Mutating a minibinder against YdeE

The binder covered a largely hydrophobic surface of YdeE, a predicted transcriptional regulator from Bacillales. Helices flanked a stretch of strands bearing aromatic side chains, with polar and charged residues around the rim.

Target sequence: MSETKLPDMTVKDLDELKLVGFRVLCAGDDYINEIPKASSRLSARMKEIKRVVSPVHQYGAFVVEGDEDDNDGYWVCVEVEEVEDIPPDMVTLTVPPQKYAVTRHRGNNKKIMDAYDELHRWINEHHYTRLKNQWHIEKFNSWMDAENVDVELYDTISD

Starting binder, 63 residues: MISEEVRAEFYKVADEFMERAEEVRKEYEATGGKDPELLEELLILQSAAMLASAFIFHHYKNN

Co-folded model of the target and the binder:
């Protein structure tokens, strides 16, 4: 039996999310470089985005089996109350109301993979189905210090 | 599923990222905080939390 306690997992229904930021779409090997670059660009250009929800969270959004021209890639964004006058080189993403299995990871970024494994195991044990063709969300509460990441992982599910 | 080999690869990349960040931080401070290219590189490296997300997303897309 593992001494490591599984964090509490929960199911949440979220309302619509309106996101503004950057879409990263590149060769698979390039995501490890391009996603951090997009995060840095978003942080540097946050003042250009109107109506950002406070407190600010960085959102990652992606579709696991994204194979349509407009849903492939990884979005690095902030949430806005309304989309207003976005810079021409930024994108918007509206995530519809969805049901998620959710876990929160706090600590070293190296352990995020363990958090995902635990979440996926929990989903399977509770007989939920992951909807890999729908938007999945990573909501960061703290992301600038690799030793002290605070992220909520949202896997989209159905009963 | 994420294998032990993928985890080890991620840990290695994450460690290299953090070592590079420390080197760049020292270099940036040595310029008196005045080199915009070093600042940009430092900000990218300080987004290290996104490295886990990028690695996991890559794993999903290729497996």
């Amino acid at each position: 039996m593992s001494e490591t306690k599984l964090p509490d997992m929960t199911v949440k229904d979220l309302d619509e999310l309106k996101l503004v930021g950057f879409r990263v779409l590149c060769a698979g090997d390039d995501y490890i470089n391009e996603i951090p670059k997009a995060s840095s660009r978003l942080s540097a250009r946050m003042k250009e985005i109107k109506r950002v929800v406070s407190p600010v969270h960085q959102y990652g959004a992606f579709v696991v089996e994204g194979d349509e021209d407009d849903n492939d890639g990884y979005w690095v964004c902030v949430e806005v109350e309304e989309v207003e006058d976005i810079p021409p080189d930024m994108v918007t993403l509206t995530v519809p109301p969805q049901k998620y299995a959710v876990t929160r990871h706090r600590g070293n970024n190296k352990k995020i993979m363990d958090a995902y494994d635990e979440l996926h195991r929990w989903i399977n044990e509770h007989h939920y189905t992951r909807l890999k063709n729908q938007w999945h969300i990573e909501k960061f509460n703290s992301w600038m210090d690799a030793e002290n990441v605070d992220v909520e992982l949202y896997d989209t599910i159905s009963d | 599923m994420i294998s032990e080999e993928v985890r080890a690869e991620f840990y290695k990349v994450a460690d290299e990222f953090m070592e590079r960040a420390e080197e760049v931080r020292k270099e940036y401070e040595a310029t008196g905080g005045k080199d915009p290219e070093l600042l940009e590189e430092l900000l990218i490296l300080q987004s290290a939390a996104m490295l886990a997300s990028a690695f996991i997303f890559h794993h999903y897309k290729n497996n």

The binder's third helix lay along this surface, while its first helix reached the rim around target N109 to D117. All structures and outcomes here were computed from models of the interface, not measured. Each candidate was made from the best design so far, the incumbent, and compared with it.

The first candidate, A49K+L51M, was predicted to bind less tightly than the starting design. Binder A49 had nestled against target W143 and V149, and binder L51 against target I32. The variant had no reliable placement on the target. A long, charged lysine seemed a poor fit for a small nonpolar site, though the methionine could also have contributed.

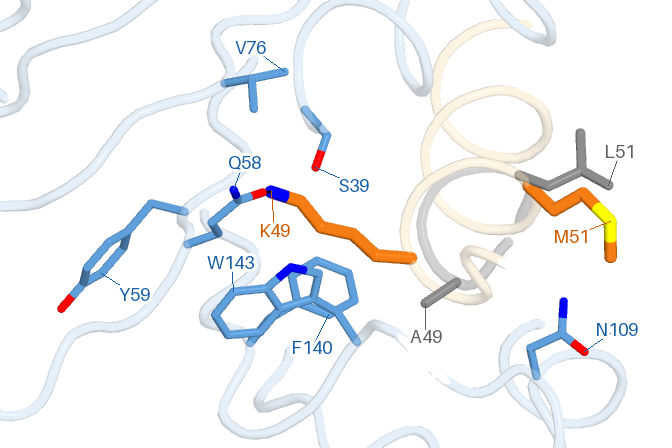
A49K+L51M near target N109, F140 and W143, with old side chains gray, new ones orange and target residues blue. Dashes in these pictures mark polar contacts in a single prediction; some don't hold up in repeat predictions, and the text doesn't count them.

Against the incumbent, I44Q+F57R was probably the weaker binder. Binder I44 had rested on target P36 and K37, and binder F57 among target Y31, F62, G73 and Y74. Both mutations made hydrophobic contact residues polar, which could explain why no dependable complex emerged.

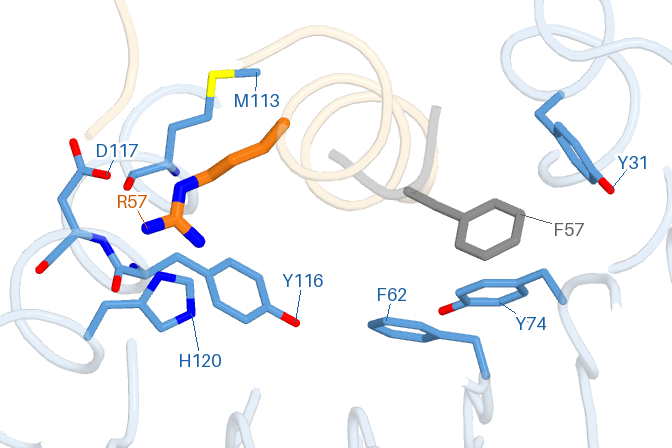
F57R, overlaid on the earlier design's pose, with target Y31, F62 and Y74.

In Y11I+A14Q, the modelled association was stronger than in the incumbent. Isoleucine kept the tyrosine's contact with target K110. Binder A14 had also touched K110, whereas glutamine lay against target N109 and hydrogen-bonded to it, a natural pairing of amides. Binder M1 also met target D117. The new hydrogen bond was a plausible reason, although neither mutation was tested alone. Both were carried forward.

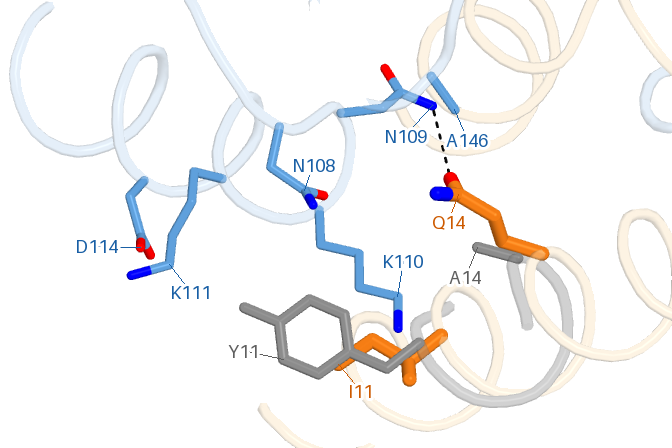
Y11I+A14Q beside target N109 and K110.

With A48L+A49L, the binder was expected to hold the target less avidly. Binder A48 had touched target A146 and made a backbone hydrogen bond to target N109, while binder A49 adjoined target W143 and V149. The variant could not be placed with confidence. Having now appeared enlarged in two such candidates, position 49 looked short of room.

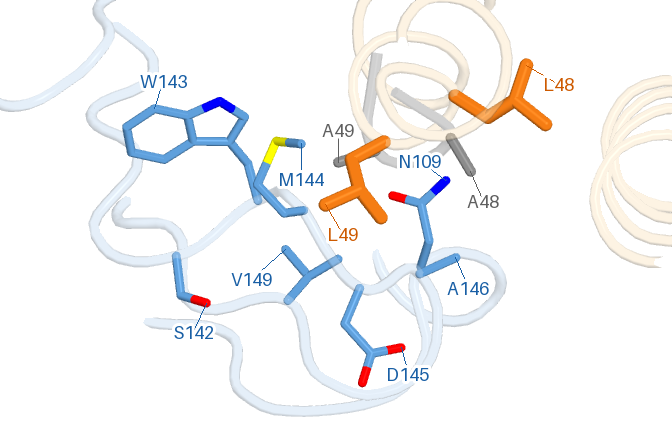
A48L+A49L near target N109, W143, A146 and V149.

I called F17R+A48M a predicted winner for binding. Binder F17 had only grazed target I32 and N33, but arginine, long and rich in donors, hydrogen-bonded to the I32 backbone and to N33. Methionine preserved the alanine's contacts with target N109 and A146. Binder A49 gained a backbone hydrogen bond with target W143, while binder A52 lost touch with target I112. The credit could not be divided, and the pair entered the incumbent.

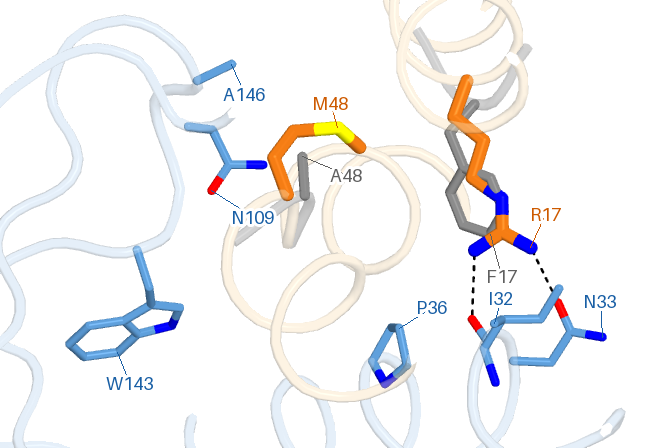
F17R+A48M with target I32, N33, N109 and A146.

The Q14S+I56A candidate was predicted to bind less tightly than the incumbent. Serine scarcely reached target N109, losing the glutamine's hydrogen bond. Binder I56 had spanned target M113 and Y116, but alanine retained only Y116. Neighbouring binder A54 and F55 lost contact with target I35 and M113, respectively. The shorter side chains probably left the interface underfilled.

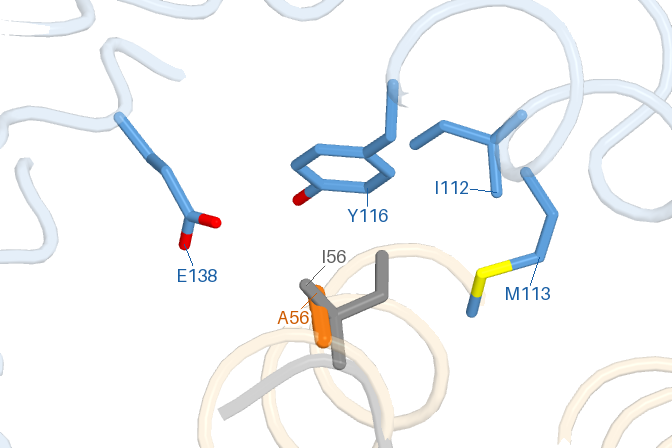
I56A beside target I112, M113 and Y116.

Q14M+K61G was probably as good a binder as the incumbent. Methionine exchanged the hydrogen bond to target N109 for contact with target K110, and glycine gave up the salt bridge to target D72. Elsewhere some packing disappeared, while binder E40 paired with target K37 and binder L43 engaged target S40. Either the lost polar bonds mattered little or these gains offset them. The incumbent stayed.

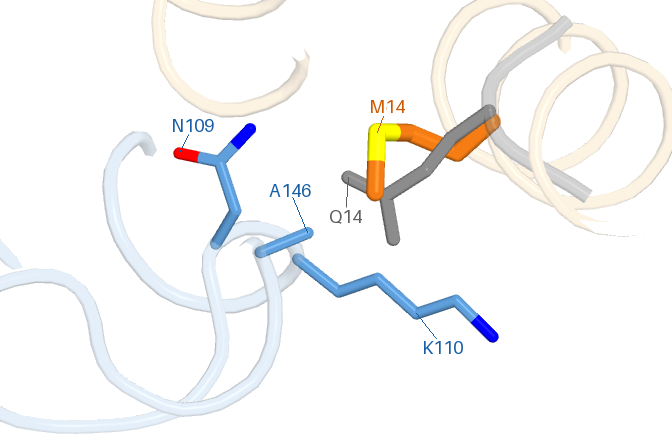
Q14M near target N109, K110 and A146.

In M50F+F57R, the computed association was far weaker than in the incumbent. Binder M50 had occupied a pocket formed by target I35, P36, S39, F140 and W143, and binder F57 the aromatic patch of target Y31, F62 and Y74. No trustworthy pose was found. F57R had now twice accompanied that result, suggesting that the patch disfavored a charge.

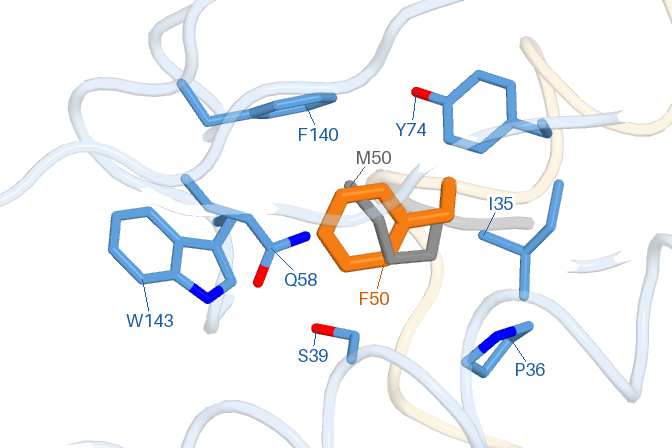
M50F among target I35, P36, S39, Y74, F140 and W143.

With R7H+Y60I, the binder was expected to bind less avidly. Histidine stayed against target M113, but, being shorter and mostly neutral, lost the arginine's salt bridges to target D114 and D117. Isoleucine still touched target F62 and V64 but lacked the tyrosine's contact with target Y116 and hydrogen bond to target H120. Either loss could have been responsible.

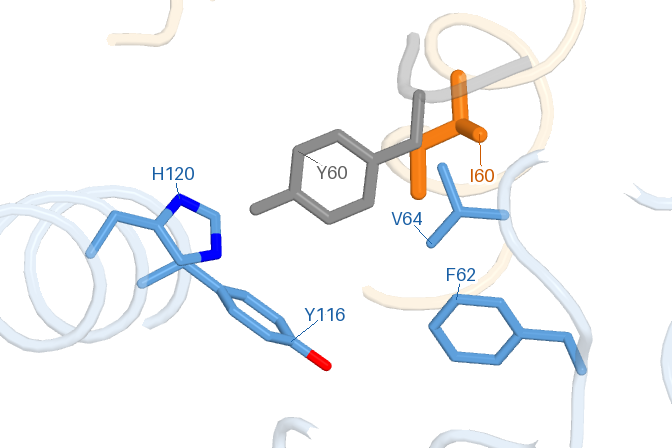
Y60I with target F62, V64, Y116 and H120.

I judged M1L+R17H a loser for predicted binding, by a wide margin. Leucine only brushed target D117, where methionine had rested. Histidine made no lasting contact, forfeiting the arginine's hydrogen bonds to target I32 and N33, and binder F55 came away from target M113. Lost reach at position 17 seemed the likelier cause, though it was not isolated.

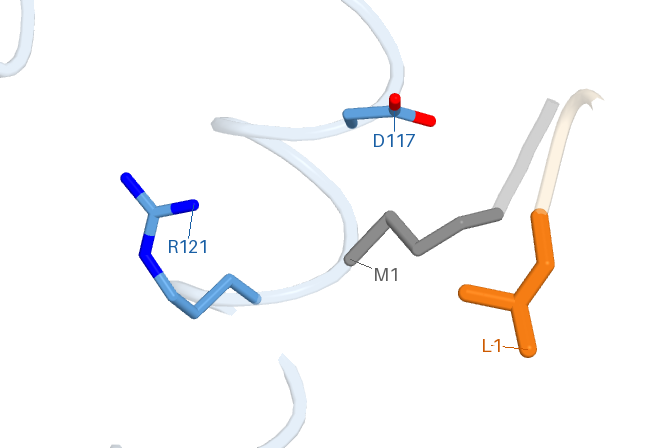
M1L near target D117 and R121.

The A54L+K61P candidate was predicted to bind far less tightly than the incumbent. Binder A54 had fitted against target Y31, I32 and I35, and binder K61 had paired with target D72. The variant found no convincing position. Since the salt bridge had been lost before without net cost, crowding by leucine or distortion of the helix end by proline was more plausible.

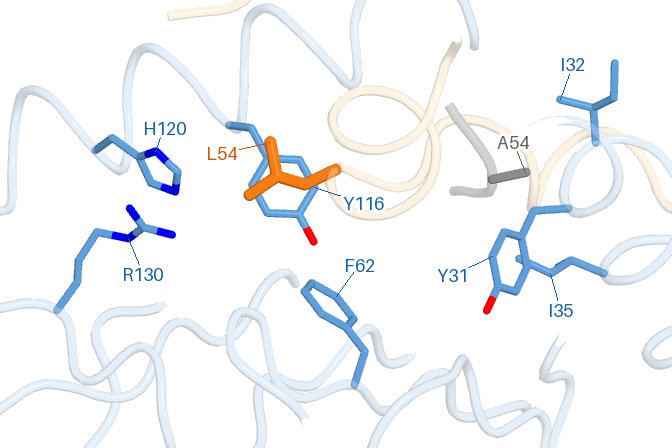
A54L, overlaid on the earlier design's pose, with target Y31, I32 and I35.

Against the incumbent, M50F alone was probably a much stronger binder. Phenylalanine kept the methionine's contacts with target I35, S39, F140 and W143, left P36, and reached Q58, Y74 and V76. The ring apparently filled this aromatic-lined pocket more completely. Binder M48 also met target M144, while binder Q14 lay less closely against target N109. M50F was carried forward, and its result pointed to F57R as the liability in their earlier pairing.

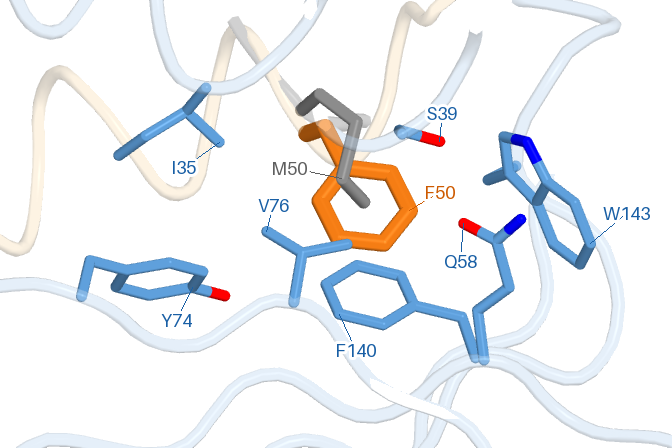
M50F among target I35, S39, Q58, Y74, V76, F140 and W143.

In M48A+A52Y, the modelled association was far weaker than in the new incumbent. Alanine kept the backbone hydrogen bonds at position 48 but lost target M144. Binder A52 had hardly met the target, whereas tyrosine pressed against target I112, M113 and Y116. Meanwhile, binder L51 and A54 lost target I32 and Y31, respectively. The bulky ring may have shifted the helix, though removing the methionine could also have mattered.

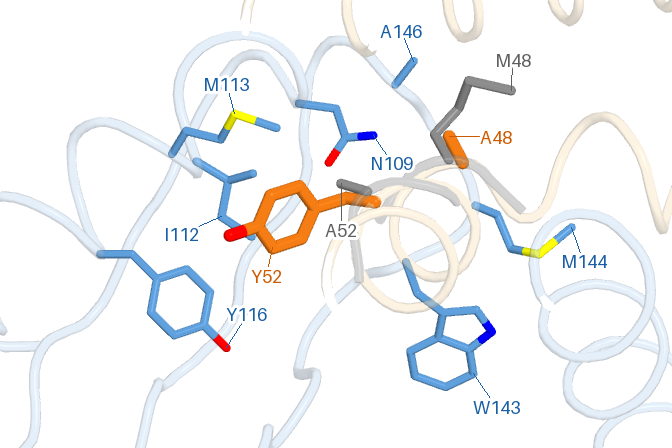
M48A+A52Y with target I112, M113, Y116, M144 and A146.

With I2M+L43V, the binder was expected to bind much less avidly. Methionine retained target M113 but lost the backbone hydrogen bond from binder I2 to target D117. Valine engaged target K37 and S40 more than leucine had, yet binder I44 left target P36, and binder M48 lost target M144 and its backbone bond with target W143. These mixed changes did not readily explain so large a drop.

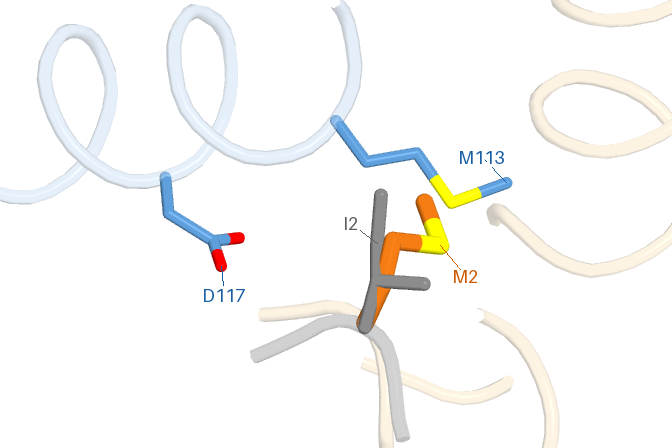
I2M beside target M113 and D117.

I called I44M+F57Q a heavy loser for predicted binding. Methionine preserved the isoleucine's contacts with target P36 and K37. Glutamine touched target F62 and hydrogen-bonded to the target G73 backbone, but lost the phenylalanine's packing with target Y31 and Y74. As with arginine, a polar side chain seemed a poor substitute for the ring.

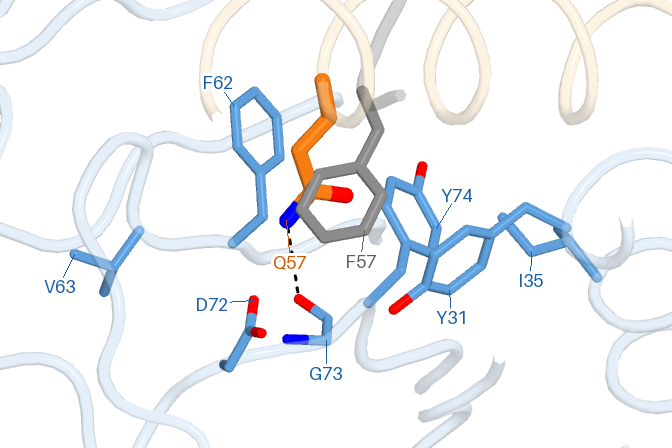
F57Q among target Y31, F62, G73 and Y74.

The R7H+A52S candidate was predicted to bind far less tightly than the incumbent. Histidine touched target M113 and D114 and hydrogen-bonded to target D117, but again the salt bridges vanished. Serine, closer to the target than alanine had been, hydrogen-bonded to target N109 and met target I112. Binder M48 and A49 lost their backbone bonds with target W143. The new contacts apparently could not make up for these losses.

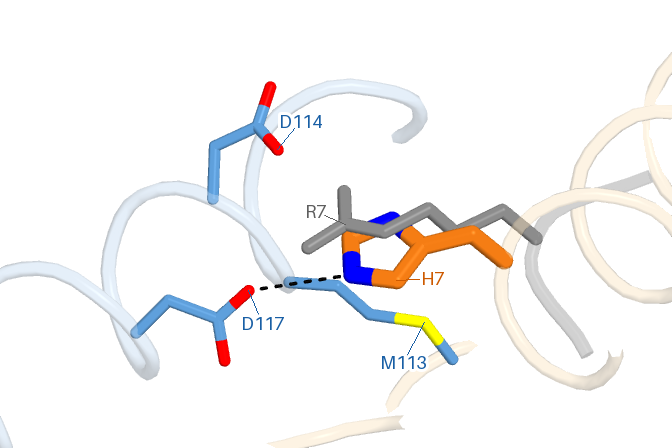
R7H beside target M113, D114 and D117.

The best design overall carried Y11I+A14Q+F17R+A48M+M50F. It had a confidently modelled interface and was predicted to bind far better than the start.

Final binder: MISEEVRAEFIKVQDERMERAEEVRKEYEATGGKDPELLEELLILQSMAFLASAFIFHHYKNN

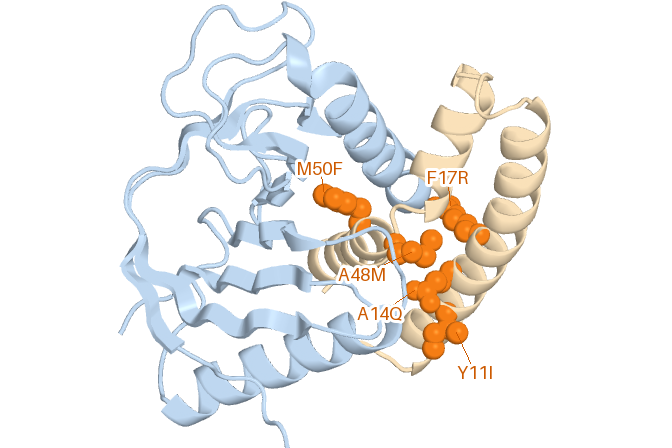
The whole final complex, with the target pale blue, the binder pale orange and side chains differing from the start as orange spheres.

For this target, the predictions favored a hydrophobic third helix with closely matched side-chain sizes. The clearest preference was phenylalanine at binder position 50, in the pocket lined by target Y74, F140 and W143. Paired mutations further supported binder F57 against target Y31, F62 and Y74, binder I56 against target M113 and Y116, and binder Y60 reaching target H120. Methionine suited binder position 48, while alanine appeared best kept at 49, 52 and 54.

At the rim, the predictions favored long polar side chains: binder R7 for target D114 and D117, and binder R17 for target I32 and N33. Glutamine at binder position 14 suited target N109, although methionine appeared tolerable and the salt bridge from binder K61 seemed negotiable. The changes to avoid, each inferred from paired mutations, were polar residues at 57, histidine in place of either arginine, extra bulk at the small helix positions, and proline at 61.